The target is the oxoglutarate dehydrogenase inhibitor from Variovorax.

Target sequence: MPRLFIEGPTGIADVVQLQIPRTTVGRSLANTIVLDDLRVSRLHAVIDLEAPFFIVKDLWSKNGVYLNGRKVHARALSSGDTLNVGDCSIRFIAEKDYEEAVAEPLGSIPGFQMHRMVSSAP

Starting nanobody, numbered sequentially along the chain: QVQLVESGGGSVQAGGSLRLSCAASGQTFSIRVMGWFRQAPGKEREGVAALIKPFDITYYADSVKGRFTVSLDNAKNTVYLQMNSLKPEDTALYYCAASTGPDIEPFDPSDYDYWGQGTQVTVSA

Modelled complex:
């Protein structure tokens, strides 16, 4: 399963696994991924599995969904893509890239391995 | 202006199924979210399910997840609540609600602009 590397406006990072077939994103506690950010709509976006692709979809949010700096309504995600939702940053990492991501220095995927934040990765 | 009319309520034994309908009329193009709420005697109204019209995104209360399904027939401006594996604790007056606002809490009744009159669901043990 792909994972999301989430960093909020306070710099707190988290890693979340996507739910199949739908992961919801927003400020409301009803979402799969809850973003504590006033610039995030309560029901902001979803990430759907439409095999073989994961599609991010904007739910007519107030501030929009940005994919690699471009505002999108619906778009397929590729490994390494960055979503911006409000002041939050979300990196989409495909399963096949976990091993490469784990082996790289923290500068490539910050906060991915909280347990190893003081150790050098291979 | 939007008007909502629920139907499909009734009495069933535990384990049974019911399908509620909510027909919307009026300026329905302005509706962004449809919600189902319920209120049992002596309890506060609680959210059950919600559907967001772009992409038909659905949200469910934990107590009904896996048993209830909300869907939309956009051509008929009608939202449905399929209720399976019903339990006595599902007994309540069920309300359809709609919001035209862009930012709502799906299970907060104060964020919904339009309400139906409700339809009774009774589940006997």
């Amino acid at each position: 399963m792909p994972r999301l590397f989430i960093e909020g406006p306070t710099g707190i990072a988290d890693v979340v696994q996507l739910q199949i077939p739908r992961t919801t994103v927003g400020r409301s506690l009803a979402n799969t991924i809850v973003l504590d950010d006033l610039r995030v709509s309560r029901l902001h976006a979803v990430i759907d599995l439409e095999a073989p692709f994961f599609i991010v979809k904007d739910l007519w949010s107030k501030n929009g969904v940005y994919l690699n700096g471009r505002k999108v309504h619906a778009r397929a995600l590729s490994s390494g893509d960055t979503l911006n939702v409000g002041d939050c940053s979300i990196r989409f990492i495909a399963e096949k890239d976990y091993e490469e991501a784990v082996a790289e220095p923290l500068g490539s995927i910050p906060g991915f391995q909280m347990h190893r934040m003081v150790s050098s990765a291979p | 202006q939007v008007q909502l009319v629920e139907s499909g309520g009734g009495s069933v034994q535990a384990g049974g199924s019911l399908r509620l309908s909510c027909a919307a009329s009026g300026q329905t193009f302005s509706i962004r979210v449809m919600g189902w709420f319920r209120q049992a005697p002596g309890k506060e109204r609680e959210g059950v399910a919600a559907l967001i019209k772009p992409f038909d995104i659905t949200y469910y209360a934990d107590s009904v997840k896996g048993r209830f399904t909300v869907s939309l027939d956009n051509a008929k401006n009608t939202v449905y609540l399929q209720m399976n594996s019903l339990k006595p604790e599902d007994t309540a007056l069920y309300y359809c609600a709609a919001s035209t606002g862009p930012d709502i809490e799906p299970f907060d009744p104060s964020d919904y602009d339009y309400w139906g009159q409700g339809t009774q669901v009774t589940v006997s043990a």

All structures and binding outcomes here are predictions from a modelled interface, not measurements.

## Round 1: Phe55 to leucine

The binder receives leucine in place of Phe55, a CDR2 residue that rests against the target's Lys57 and His73. Scored against the target, the variant shows essentially no change in predicted affinity.

Leucine keeps the Lys57 contact and gives up His73, while its backbone forms a hydrogen bond to target Arg22. Binder Tyr59 loses its hydrogen bond to target Asn31, and the gains and losses may roughly cancel. The starting nanobody remains the template, the best design so far, on which each change is made.

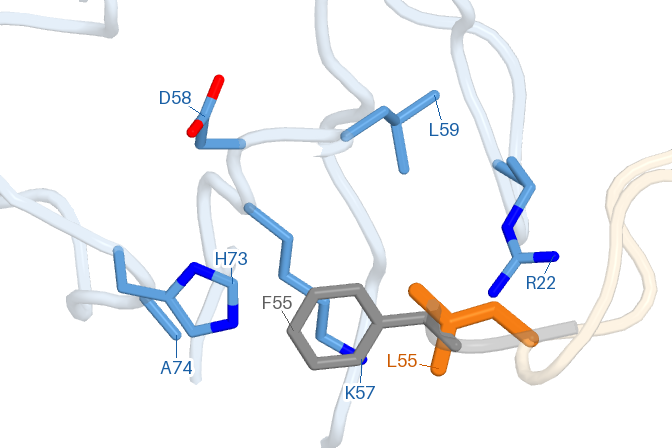
Leucine (orange) in place of Phe55 (gray), with target residues in blue, including Arg22, Lys57 and His73. In every panel, a dashed line is a polar contact in that particular model; the discussion ignores those that don't recur across predictions.

## Round 2: Thr58 to proline

Proline goes in place of Thr58, which lies in CDR2 and only grazes target Arg22. Applied to the template, this change yields a binder predicted to be far tighter.

Proline also only grazes Arg22. Elsewhere, binder Lys53 meets target Trp60, and binder Ile104 slips off target Leu43. These contacts hardly explain so large a gain; proline may stiffen the backbone in a shape suited to binding. The variant becomes the template.

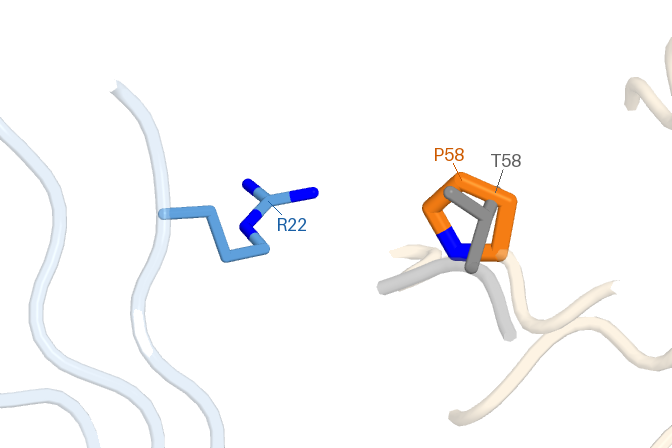
Proline in place of Thr58, beside target Arg22.

## Round 3: Arg32 to lysine

In CDR1, lysine stands in place of Arg32, which lies against target Trp60 and hydrogen-bonds to its backbone. Were the binder to take on this change, the expected result would be an improvement in binding.

Lysine stays against Trp60 without the hydrogen bond. Binder Pro102 now reaches Trp60 too, and Pro58 settles onto target Arg22. Binder Asp103 trades a salt bridge with target Arg27 for one with Arg42, though it packs less against the latter. The smaller cation perhaps lets the surrounding loops seat better. Lys32 joins Pro58 in the template.

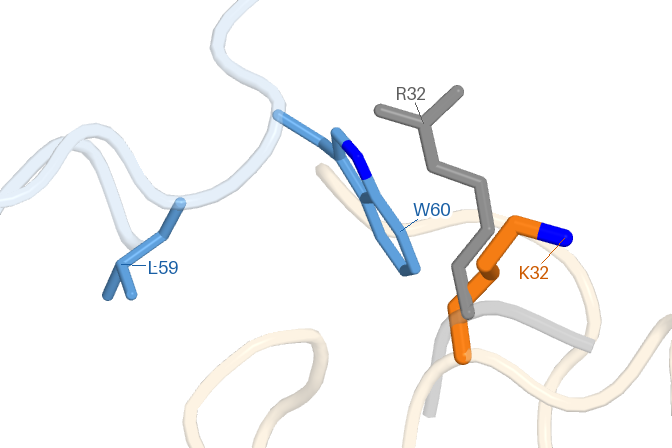
Lysine in place of Arg32, with target Leu59 and Trp60.

## Round 4: Tyr59 to serine

Serine is put in place of Tyr59, a CDR2 residue that covers the target's Thr24, Ala30, Asn31 and Leu43 and hydrogen-bonds to Asn31. Against the target, this variant shows a large loss in computed affinity.

No reliable bound arrangement emerges. Serine retains a hydroxyl but presumably cannot span the surface that the ring covers. The template keeps tyrosine.

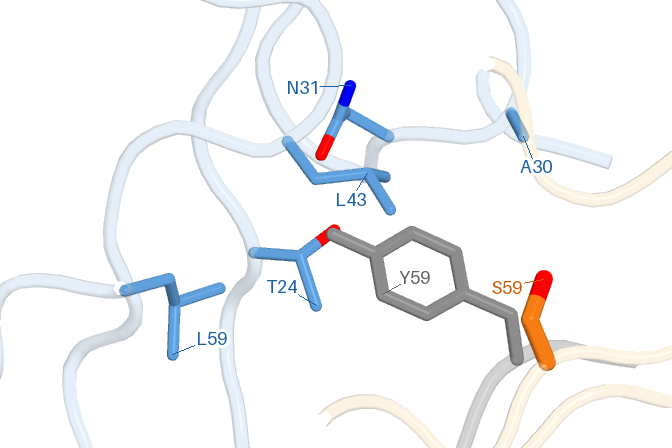
Serine in place of Tyr59, with target Thr24, Ala30, Asn31 and Leu43.

## Round 5: Tyr59 to threonine

Threonine in place of Tyr59 alters the same contact with target Thr24, Ala30, Asn31 and Leu43. The change yields a much looser binder in the model.

The complex again cannot be placed with confidence. An extra methyl group appears to be no substitute for a broad ring, and the change is dropped.

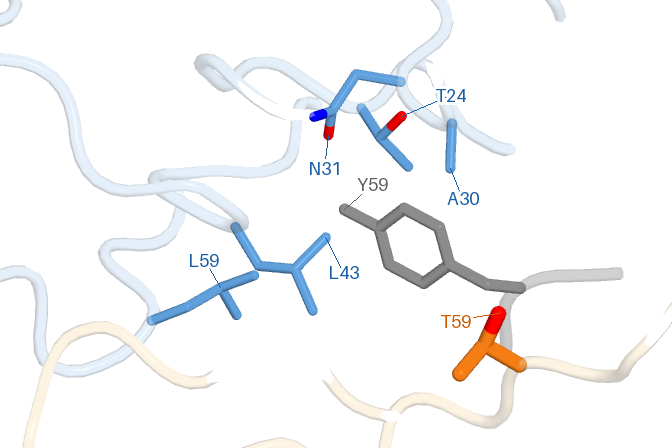
Threonine in place of Tyr59, with target Thr24, Ala30, Asn31 and Leu43.

## Round 6: Tyr59 to phenylalanine

Phenylalanine in place of Tyr59 removes only the hydroxyl from the side chain that bonds to target Asn31. Were the binder to adopt it, predicted binding would be about the same.

The ring still covers target Thr24, Ala30, Asn31 and Leu43, although the hydrogen bond is gone. Read alongside serine and threonine, this suggests that the aromatic surface matters and the hydroxyl adds little. The template stays as it is.

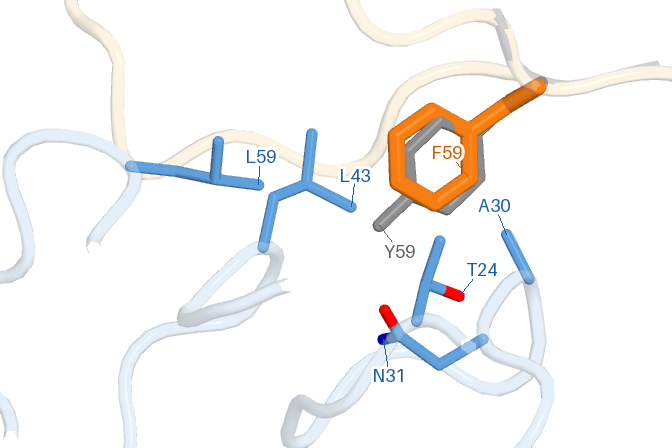
Phenylalanine in place of Tyr59, with target Thr24, Ala30, Asn31 and Leu43.

## Round 7: Ile104 to arginine

CDR3 receives arginine in place of Ile104, which in the current template leans on target Leu43. The variant registers a steep loss in predicted affinity.

Arginine merely brushes target Arg42 and Leu43. Binder Pro58, Pro102 and Pro106 lose their respective contacts with target Arg22, Trp60 and Ala30, though binder Ile52 gains target Leu59 and the salt bridge to target Arg27 returns. A long cation probably suits neither the nonpolar leucine nor the like charge beside it. Ile104 is retained.

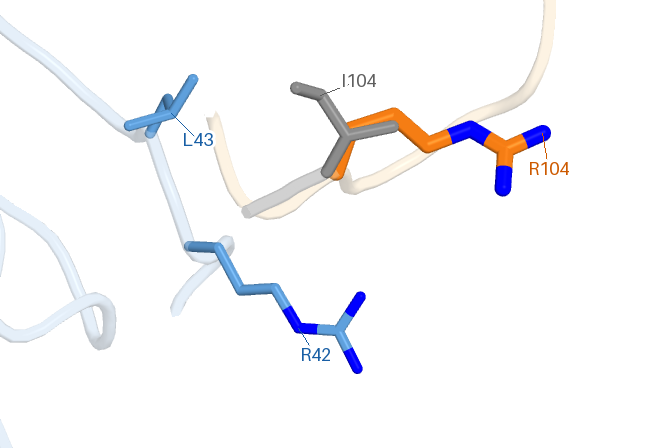
Arginine in place of Ile104, near target Arg42 and Leu43.

## Round 8: Phe55 to isoleucine

Isoleucine goes in place of Phe55, the ring lying against target Lys57 and His73. Applied to this binder, it is predicted to yield a far looser complex.

Isoleucine finds no lasting contact. Binder Pro54 leaves target Leu59 and the hydrogen bond to target Asn31 disappears, although the backbone of binder Asp56 bonds to target Arg22. Since leucine is tolerated on the earlier template, the likely difficulty is shape: isoleucine branches right next to the backbone. Phe55 stays.

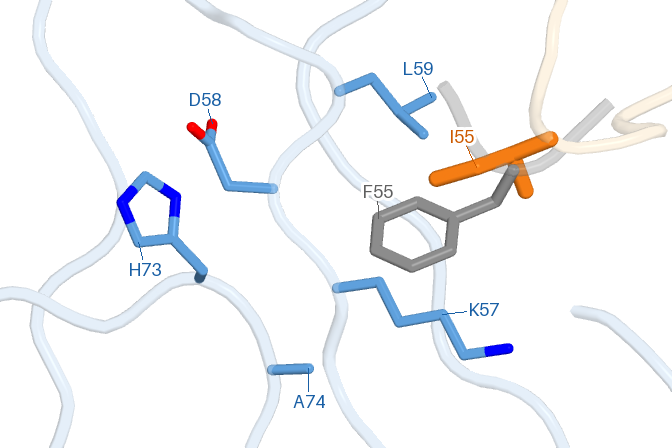
Isoleucine in place of Phe55, with target Lys57, Leu59 and His73.

## Round 9: Glu105 to aspartate

Aspartate stands in place of Glu105, a CDR3 residue that hydrogen-bonds to target Ser28 and lies against both Ser28 and Arg42. Were the binder to take it on, the computed result would be a large loss of binding.

Aspartate only skims those residues and makes no such bond. Its charge is the same, so the missing methylene, and the reach it provides, is the likely cause. The template keeps glutamate.

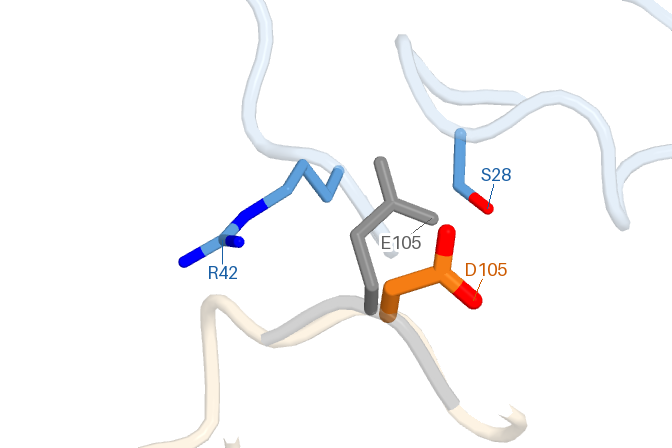
Aspartate in place of Glu105, with target Ser28 and Arg42.

## Round 10: Phe107 to leucine

Leucine is put in place of Phe107, through which CDR3 touches target Ala30. Assessed against the target, the variant shows a large drop in modelled affinity.

Leucine holds no stable contact. Binder Pro58 and Tyr59 lose their packing against target Arg22 and Asn31, while binder Phe55 gains target Leu59. The Phe107 ring may both reach the target and brace neighbouring binder residues, and it is kept.

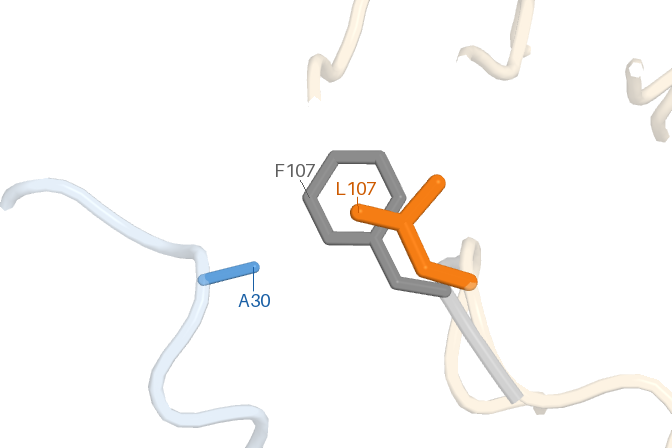
Leucine in place of Phe107, near target Ala30.

## Round 11: Ile57 to histidine

CDR2 takes histidine in place of Ile57, which nestles among the target's Arg22, Val46 and Leu59. This change yields a binder expected to be much looser.

Histidine keeps those partners and adds a hydrogen bond to Arg22. Binder Ile52 gains target Leu59, but binder Tyr59 parts from target Asn31. A bulkier, polar ring probably fits this largely aliphatic patch poorly, despite the new bond. The change is set aside.

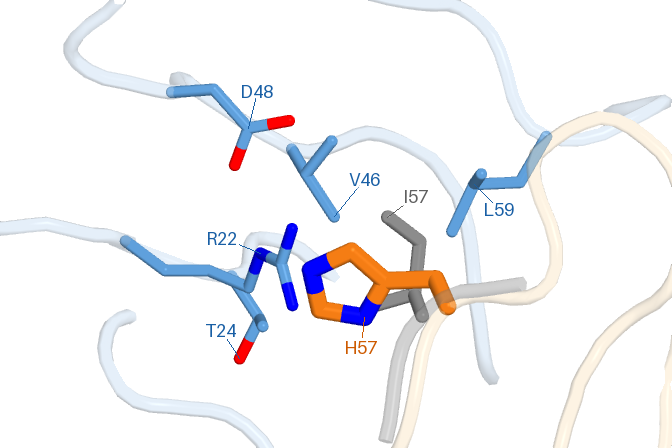
Histidine in place of Ile57, with target Arg22, Val46 and Leu59.

## Round 12: Ile104 to histidine

Histidine goes in place of Ile104, the CDR3 neighbour of target Leu43. Were the binder to carry it, predicted binding would fall sharply.

Like arginine, histidine scarcely reaches target Arg42 and Leu43. Binder Asp103 gains contact with target Arg27 and Arg42, but binder Pro58, Pro102 and Glu105 lose packing. Both replacements suggest that a compact nonpolar side chain here helps seat the loop. The template is unchanged.

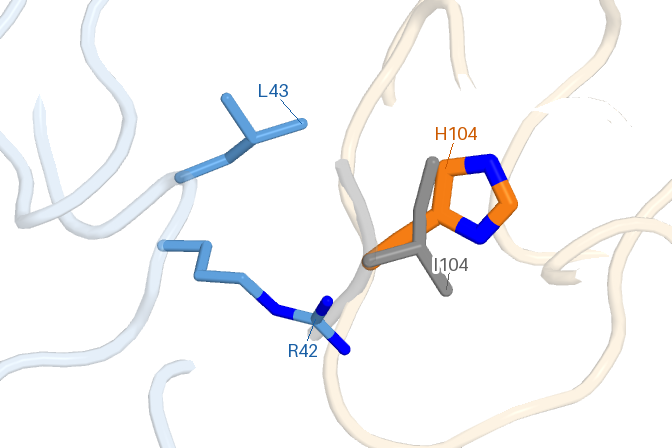
Histidine in place of Ile104, near target Arg42 and Leu43.

## Round 13: Pro106 to threonine

Threonine stands in place of Pro106, a CDR3 residue pressed against target Ala30 and Leu43. The prediction for this variant is a large loss in affinity.

The model gives no dependable complex from which to read new contacts. Proline plausibly supplies both a nonpolar surface and a fixed bend in the loop. It remains in the template.

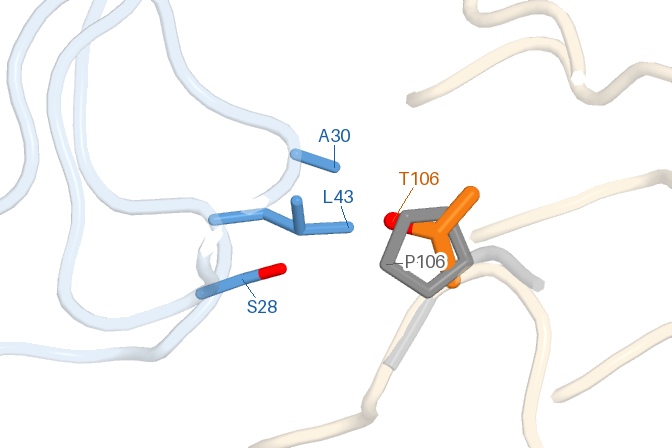
Threonine in place of Pro106, with target Ser28, Ala30 and Leu43.

## Round 14: Asp103 to methionine

Methionine is put in place of Asp103 in CDR3. The aspartate touches target Ser41 and holds target Arg42 through a salt bridge and hydrogen bonds involving the backbone of each residue. Applied to the template, the change yields a far weaker binder by prediction.

The binding geometry becomes uncertain. Methionine has no carboxylate, so it likely dismantles a polar anchor. Asp103 is retained.

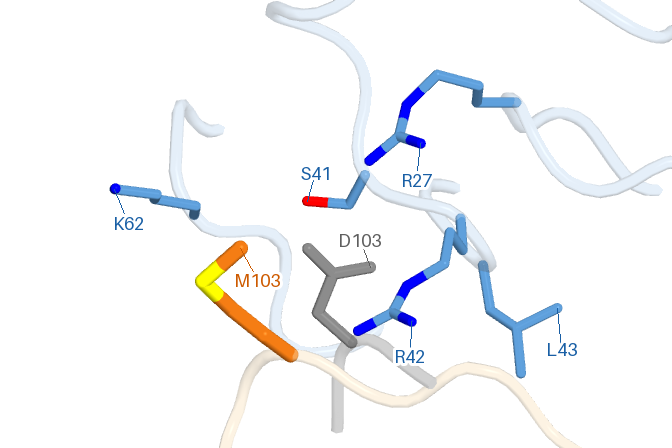
Methionine in place of Asp103, with target Arg27, Ser41 and Arg42.

## Round 15: Tyr59 to valine

Valine goes in place of Tyr59, the ring over target Thr24, Ala30, Asn31 and Leu43. Were the binder to adopt it, a large loss of binding would be expected.

Valine makes no persistent contact, and binder Pro58, Pro102 and Glu105 lose packing even as Asp103 gains contact with target Arg27 and Arg42. Nonpolar character without the reach of a ring seems insufficient. Tyrosine stays.

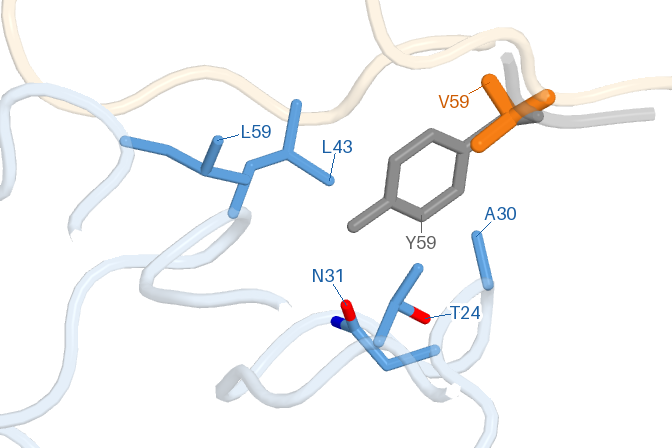
Valine in place of Tyr59, with target Thr24, Ala30, Asn31 and Leu43.

## Round 16: Ile57 to valine

The binder receives valine in place of Ile57, which sits among target Arg22, Val46 and Leu59. Scored against the target, the variant shows a gain in predicted affinity.

Valine keeps the same partners. The backbones of binder Phe55 and Asp56 now hydrogen-bond to target Arg22, and binder Ile52 reaches target Leu59, while binder Tyr59 lets go of target Asn31. Trimming one carbon may allow CDR2 to sit closer. The change is carried forward.

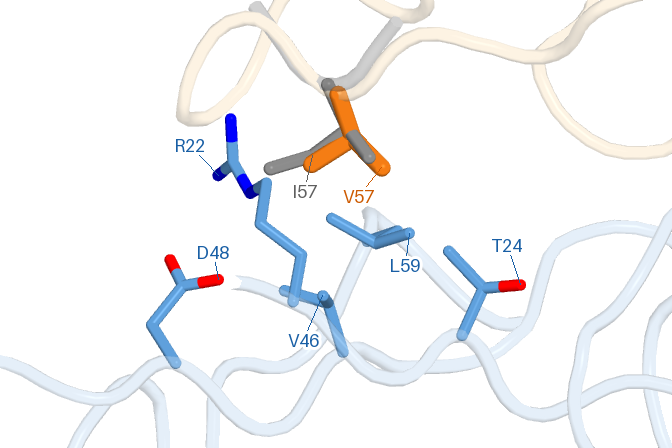
Valine in place of Ile57, with target Arg22, Val46 and Leu59.

## What the target asks of a binder

The best design combines Lys32, Pro58 and Val57, and is predicted to bind far better than the starting nanobody, with a confidently modelled interface.

Final sequence: QVQLVESGGGSVQAGGSLRLSCAASGQTFSIKVMGWFRQAPGKEREGVAALIKPFDVPYYADSVKGRFTVSLDNAKNTVYLQMNSLKPEDTALYYCAASTGPDIEPFDPSDYDYWGQGTQVTVSA

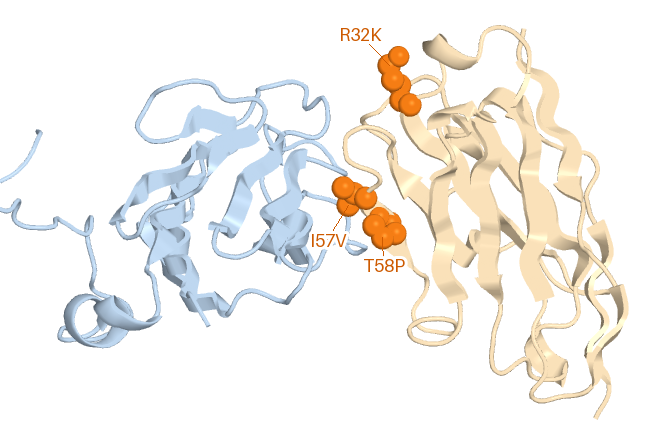
The final complex, with the target pale blue, the binder pale orange and the side chains that differ from the start as orange spheres.

In the binder's CDR2, the predictions favor an aromatic ring at 59 over target Thr24, Ala30 and Leu43, with its hydroxyl optional. They favor a small aliphatic residue at 57 against target Arg22, Val46 and Leu59, followed by proline at 58. Position 55 accepts phenylalanine or leucine beside target Lys57. In CDR1, lysine at 32 is preferred to arginine against target Trp60.

In CDR3, they favor aspartate at 103 for target Arg42 and the full length of glutamate at 105 for target Ser28. Binder Ile104, Pro106 and Phe107 supply nonpolar shape near target Leu43 and Ala30, although Ile104 is not a firm contact in the final model.

The changes to avoid, by these predictions, are small side chains at 59, isoleucine at 55, bulky polar residues at 57 or 104, a shorter acid at 105, and loss of the carboxylate at 103 or the rings at 106 and 107.